Reshaping a nanobody against a SnoaL-like protein

The surface this nanobody covers on its target, a SnoaL-like protein from Nocardiopsis, takes in helices, strands and loops, with nonpolar side chains lying among charged ones. All structures and binding effects described here come from computation rather than experiment.

Target sequence: MTTTAESLHLYLTRYPKEMVSAAEDPEAVVDRYFTPDYMFLSDGVAQDRRRLLAHARAVRRKAPETDLEVQETVVEGRRVSARYTVRATINGRRMDTEIYMFGEMADDGRLSRLDQITRVLKRPTE

Starting nanobody: QVQLVESGGGLVQAGGSLRLSCAASGSNLGELRYGWYRQAPGKQRELVAVIESEGKIFYADSVEGRSTISSDNAKNTVYLQLSSLKPEDTAVYYCNAGYDDFFWMTPPYPYWGQGTQVTVSS

Co-folded model of the target and the binder:
């Protein structure tokens, strides 16, 4: 049985790498981390399943290298929040993005709600 | 700093067409990729069309076959041609600029215009 804190940790540190990896279909990854009727807003834009899968497929073709750093988390019952940084390299160009998220986990450890904002810390030309 | 200004919205009857424009100004514009989004009252902002990496275009299901996104790099302007408009297309349409070549799981959406209203009457 995975605790909410453990589920959050897996989402923050494993999901990003799994989505861009060729090791398994992105459909399987989304279903592992999100409930079927999830709601996901990023910078105010809805991220439905079709959009998430299209993004993942596009990024996978570029074989990105990713690194993650979790700065802080808060867990209260099923409600979660985090601040973390994703560092991605595609075609020799680097982008570092800080993410602030709030979410809610279902009893099985999948996200049922995710609302995040992003801040670019390092632009691709730097 | 990047500024985006949308124009071309208005009132149109169902079945009609509109061409929306987004003029970009600021620094480092050549690094940005552009997309169109919309938000109807009481709904979340949703994708309409975006130019993905390597020039591929992604259209939302709701507008596929009825929209065309294009750009004029000399004018730093991106366009959205909407046709066969329906009352359900009524929304504020927003231009967005982001680092599309570097989105990894969910792209950042750092620059937004103020939006242009499209209203489709029956």
């Amino acid at each position: 049985m995975t605790t909410t804190a453990e589920s959050l940790h897996l989402y923050l540190t494993r999901y990003p790498k799994e989505m861009v990896s060729a090791a398994e279909d992105p459909e399987a990854v989304v279903d592992r981390y999100f409930t079927p009727d999830y709601m996901f807003l990023s910078d105010g834009v809805a991220q439905d399943r079709r959009r998430l899968l299209a993004h993942a497929r596009a990024v996978r073709r570029k074989a990105p290298e990713t690194d993650l750093e979790v700065q802080e988390t808060v867990v209260e019952g099923r409600r979660v929040s985090a601040r973390y940084t994703v560092r991605a390299t595609i075609n020799g160009r680097r982008m570092d993005t800080e993410i602030y998220m709030f979410g809610e986990m279902a009893d099985d450890g999948r996200l049922s709600r995710l609302d995040q904002i992003t801040r670019v810390l390092k632009r691709p030309t730097e | 700093q990047v500024q985006l200004v949308e124009s071309g919205g208005g009132l149109v009857q169902a079945g009609g067409s509109l061409r929306l424009s987004c003029a970009a100004s600021g620094s480092n514009l050549g690094e940005l990729r552009y997309g169109w989004y919309r938000q109807a009252p009481g709904k979340q902002r949703e994708l309409v069309a975006v130019i993905e990496s390597e020039g591929k275009i992604f259209y939302a299901d709701s507008v596929e076959g009825r929209s065309t996104i294009s750009s004029d790099n000399a004018k730093n302007t991106v366009y959205l041609q909407l046709s066969s408009l329906k009352p359900e297309d009524t929304a504020v349409y927003y231009c967005n600029a982001g680092y599309d070549d570097f989105f990894w799981m969910t792209p950042p959406y750092p620059y937004w215009g103020q939006g242009t209203q499209v209203t489709v009457s029956s």

Residues are numbered sequentially along each chain, without an antibody numbering scheme. Every swap is in the binder, and each mutant is built on and compared with the working design, the best one so far.

1. What happens when CDR3 takes D101G and Y109R together? Result: Computed binding goes down, and the pair is dropped. Binder D101 forms a salt bridge with target K62, which glycine cannot keep. Binder Y109 lies against target D43 and V45 and hydrogen-bonds to D43 and Q47, whereas arginine only grazes the surface, despite a charge that might suit D43. Either loss could be responsible.

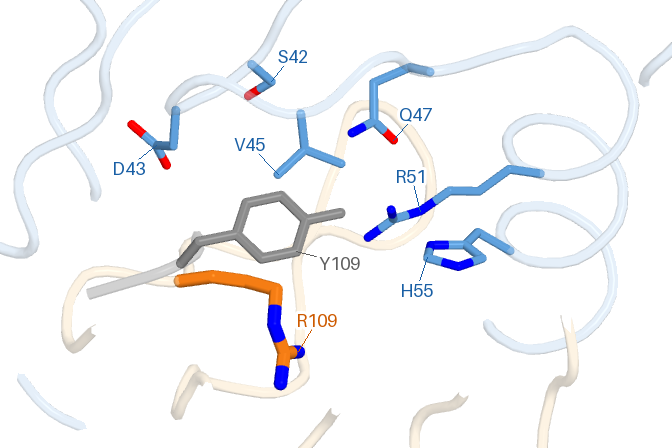
Y109R near target D43, V45 and Q47, with the old side chain in gray, the new one in orange and target residues in blue. The close-ups each come from a single predicted structure, whose polar contacts are dashed; the text follows the consensus of the predictions, so the two can differ.

2. How does CDR3 respond to F102P with Y109P? Result: The modelled interaction gets much weaker, so neither swap stays. The F102 ring normally rests on target I90, R93, M95 and P124, while Y109 donates hydrogen bonds. Proline lacks both the aromatic surface and a backbone NH, and it restricts loop shape. The mutant cannot be placed reliably, leaving the cause uncertain.

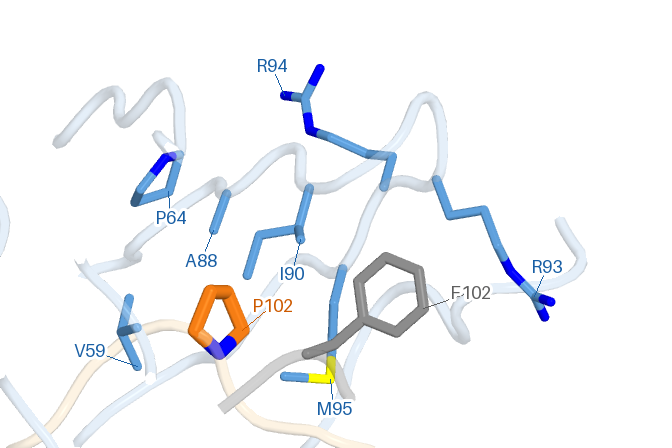
F102P overlaid on the earlier pose, near target I90, R93 and M95.

3. What about E31I in CDR1 alongside P110A in CDR3? Result: The pair is expected to enhance affinity and joins the working design. Glutamate 31 touches and hydrogen-bonds to target T125. Isoleucine gives up that bond but packs more broadly, against target R93, P124 and T125, and binder G30 gains a backbone hydrogen bond to target E126. Position 110 has no lasting contact either way, though it could influence loop shape, so credit cannot be assigned.

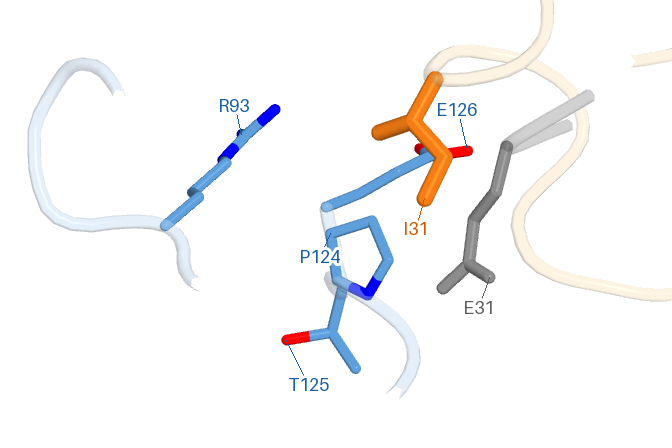
E31I beside target R93, P124, T125 and E126.

4. Suppose N28I in CDR1 is combined with W104G in CDR3: what follows? Result: Computed binding goes down sharply, and both are set aside. Binder N28 hydrogen-bonds to the backbone of target E126, and binder W104 packs among target P16, V20, V59, T66 and V86. The swaps remove a polar amide and a large ring at once, and no dependable pose emerges to show which matters.

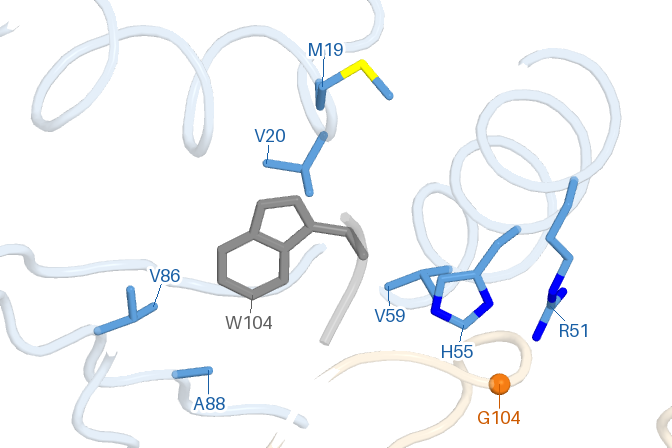
W104G overlaid on the earlier pose, near target V20, V59 and V86.

5. What does N28I do alone? Result: It is expected to reduce affinity greatly and is discarded. The binder again finds no trustworthy placement. Isoleucine's side chain cannot hydrogen-bond to the backbone of target E126, which suggests that asparagine helps hold the target's tail. Because this swap is so costly by itself, the previous mutant says little about W104.

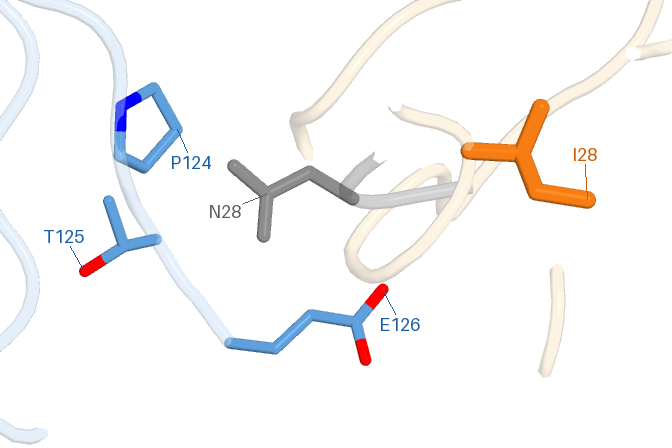
N28I overlaid on the earlier pose, beside target P124, T125 and E126.

6. How do two conservative swaps fare, E52D in CDR2 and Y99F in CDR3? Result: The modelled interaction gets far weaker, and the working design stands. The pose shifts, with the shorter acid at 52 pairing with target K62 instead of R51. Phenylalanine 99, lacking the hydroxyl, keeps target M95, R123 and P124 but loses V120. Binder G30 also loses its bond to target E126. Similar chemistry need not preserve geometry, although these swaps cannot be judged separately.

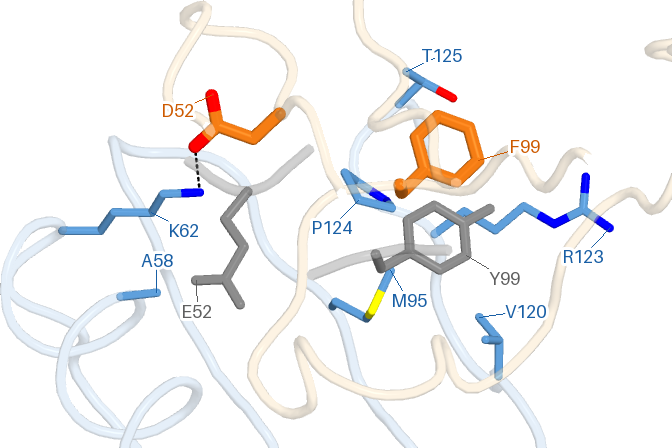
Y99F and E52D with target K62, M95, V120, R123 and P124.

7. What comes of D100P in CDR3? Result: Computed binding stays about level, and the swap is not adopted. Proline forfeits the aspartate's salt bridge with target R51 but keeps the backbone hydrogen bond to target H55. Meanwhile, binder E54 gains a salt bridge with target K62. The charge at 100 seems dispensable here, or its loss is offset.

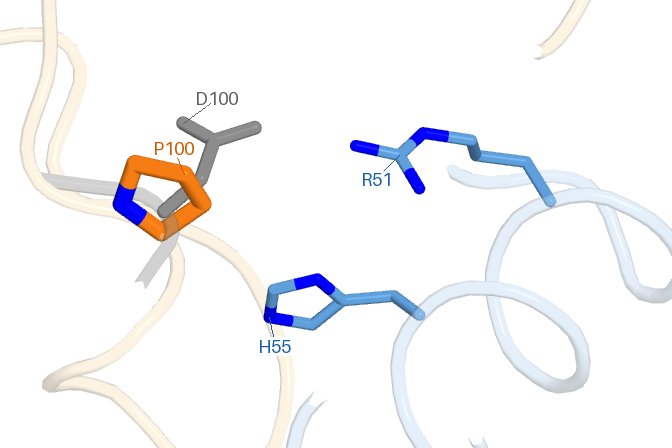
D100P next to target R51 and H55.

8. And P108V, further along CDR3? Result: Computed binding goes up, and V108 is carried forward. Proline touches target M95 and V120, while valine keeps only M95, so local contacts do not explain the gain. Elsewhere, binder M105 reaches target Y11, and binder E54 replaces D101 as the salt-bridge partner of target K62. Releasing proline's backbone constraint may let the loop settle differently.

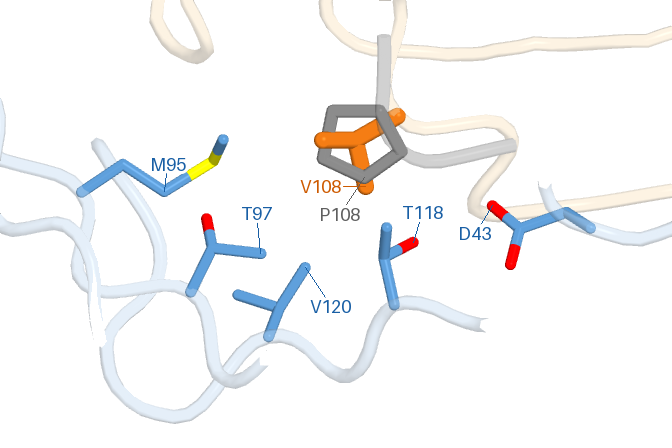
P108V near target M95, T97, T118 and V120.

9. What is the effect of Y99V in CDR3? Result: The modelled interaction gets much weaker, so tyrosine remains. Its ring lies on target M95 and P124, where a strand and the tail come together. Valine is nonpolar but probably too short to span them. With no reliable pose for the mutant, that explanation is tentative.

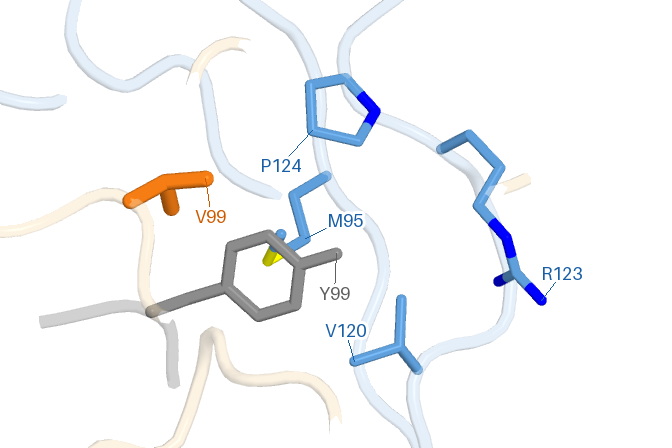
Y99V among target M95, V120, R123 and P124.

10. Where do D100T and F103A, both in CDR3, lead? Result: They are expected to reduce affinity and are left behind. Aspartate and threonine at 100 both just skim target H55 and V59. Alanine 103 retains the backbone bond to H55 but loses the ring's packing on target V86 and I99, and CDR1 loses hydrogen bonds to target E126. The missing ring is a plausible cause, but it is not tested alone.

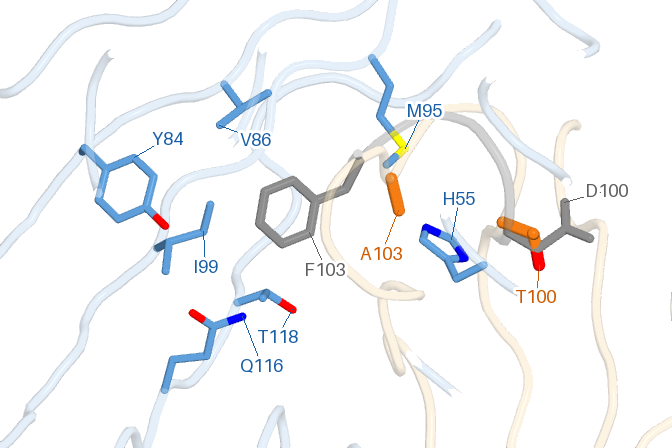
F103A and D100T with target H55, Y84, V86 and I99.

11. How does Y111D, at the end of CDR3, play out? Result: Computed binding goes down steeply, and the swap is rejected. Tyrosine hydrogen-bonds to target R123. Aspartate might seem a natural partner for arginine, yet it makes no persistent contact, and binder L29 and G30 lose their bonds to target E126. The ring may provide reach or loop support that a short acid cannot.

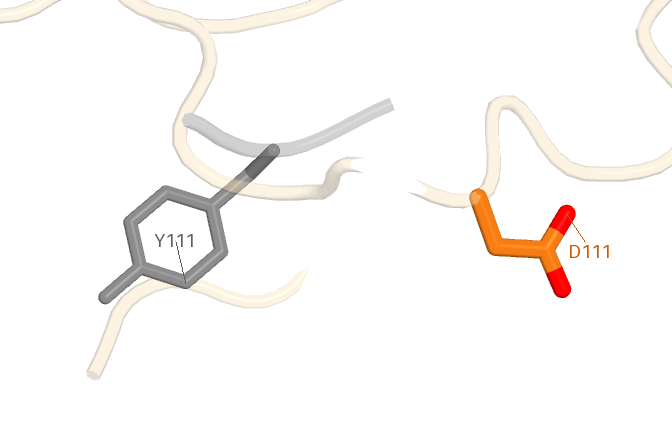
Y111D, with the old binder overlaid on the new pose and no target residue near enough to draw.

12. What if CDR3 carries Y99N and F102Y? Result: A large reduction in affinity is predicted, and neither is kept. Asparagine 99 leaves target M95 and P124 and only brushes R123. In a shifted pose, tyrosine 102 sits on target H55, A58 and K62, away from the phenylalanine's site around A88, I90 and M95. Added polarity may suit these greasy contacts poorly, though the two effects are entangled.

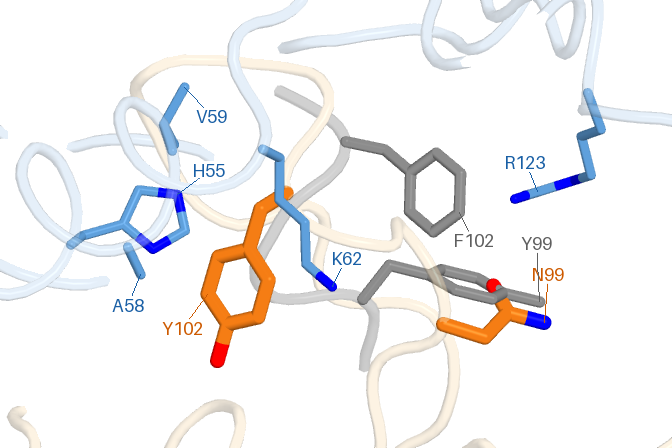
F102Y and Y99N near target H55, A58, K62 and R123, with the old binder overlaid on the new pose.

13. What does E52T bring to CDR2? Result: The modelled interaction gets far weaker, and glutamate stays. Threonine loses the salt bridge with target R51 and finds no stable partner. The backbone bond between binder framework R45 and target A46 also disappears. Together with the mutant containing E52D, this suggests that the position needs both charge and length.

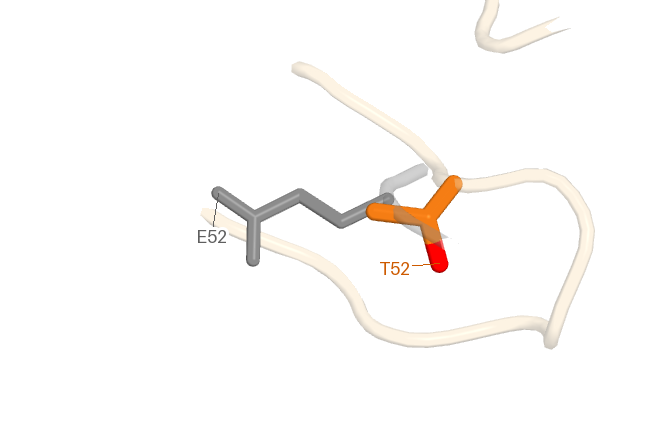
E52T, with the old binder overlaid on the new pose and no target residue within drawing range.

14. How does the CDR3 pair D100E and M105G turn out? Result: Computed binding goes up, and both enter the working design. Where aspartate 100 makes only glancing contact, the longer glutamate forms a salt bridge with target R51 and a backbone bond to H55. Glycine 105 surrenders methionine's packing on target Y11, Y15 and F40, but binder W104 gains target Y84. Glycine may give the tryptophan room. Neither swap is isolated, and the neutral D100P result cautions against crediting the salt bridge alone.

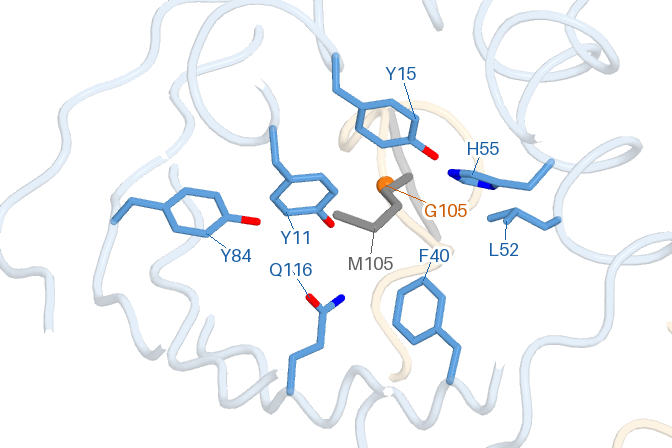
M105G near target Y11, Y15, F40, H55 and Y84.

15. What happens with F102P by itself? Result: This swap is expected to reduce affinity severely and is not retained. Phenylalanine covers target A88, I90, R93, M95 and P124, and proline keeps only M95. Binder E100 and F103 also lose their backbone bonds to target H55, so the cost probably combines lost packing with a distorted loop.

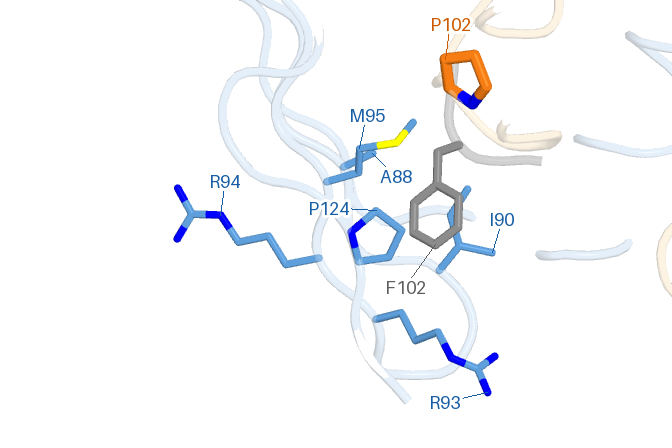
F102P beside target A88, I90, R93, M95 and P124.

16. What changes when F102P is paired with T106S, also in CDR3? Result: Computed binding goes down heavily from the working design, which is unchanged. Proline now makes only faint contacts, including target A88 and I90. Serine 106 keeps threonine's hydrogen bond to target S42 but loses its packing on F40, S42 and Q47 and its backbone bond to H55. F102P alone is enough to account for a large loss.

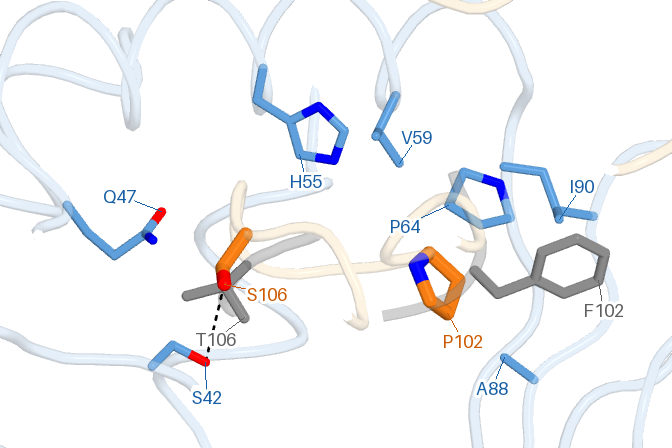
F102P and T106S with target S42, Q47, H55, A88 and I90.

17. What does T106S do without a partner? Result: The modelled interaction is essentially unchanged, and threonine is kept. Serine loses the packing but preserves the bonds to target S42 and H55 and adds one to Q116. The hydroxyl and backbone appear to matter more than the methyl group, which again points to proline in the previous mutant.

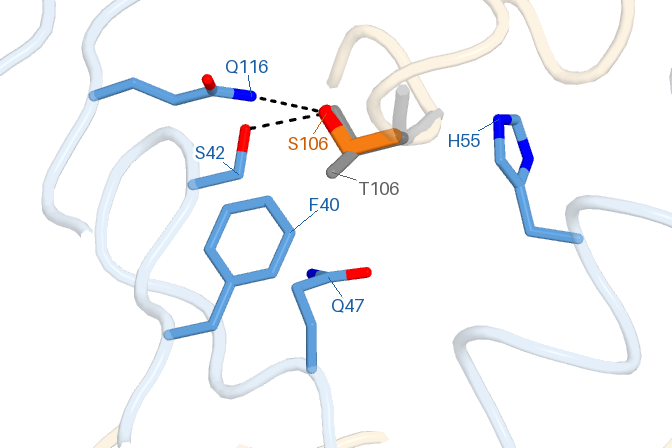
T106S among target F40, S42, Q47, H55 and Q116.

The best design overall is mutant 14, which carries E31I, D100E, M105G, P108V and P110A. Its computed binding is far stronger than that of the start, and its interface is predicted with confidence.

Final nanobody: QVQLVESGGGLVQAGGSLRLSCAASGSNLGILRYGWYRQAPGKQRELVAVIESEGKIFYADSVEGRSTISSDNAKNTVYLQLSSLKPEDTAVYYCNAGYEDFFWGTPVYAYWGQGTQVTVSS

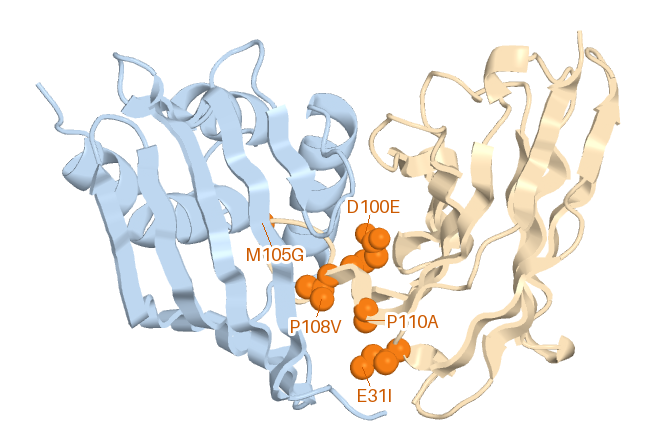
The whole final complex, with the target in pale blue, the binder in pale orange and side chains that differ from the start as orange spheres.

What does this target want from a binder? The predictions favor an aromatic CDR3, with F102 on the target patch around I90 and M95, and Y99 across target M95 and P124. They also support Y111 and, less directly, F103 on target V86 and I99 and Y109 beside target D43 and V45. Binder W104 packs extensively around target P16, Y84 and V86, though its contribution is never isolated.

Around that core, the predictions favor the long acid E52 facing target R51, the amide of N28 bonding to the backbone of target E126, and valine over proline at 108. Either threonine or serine serves at 106. Nonpolar I31 with A110, and E100 with G105, are supported only as pairs. The changes to avoid, by these predictions, are proline at 102, isoleucine at 28, a short side chain at 52, and trading the tyrosines at 99 or 111 for small residues.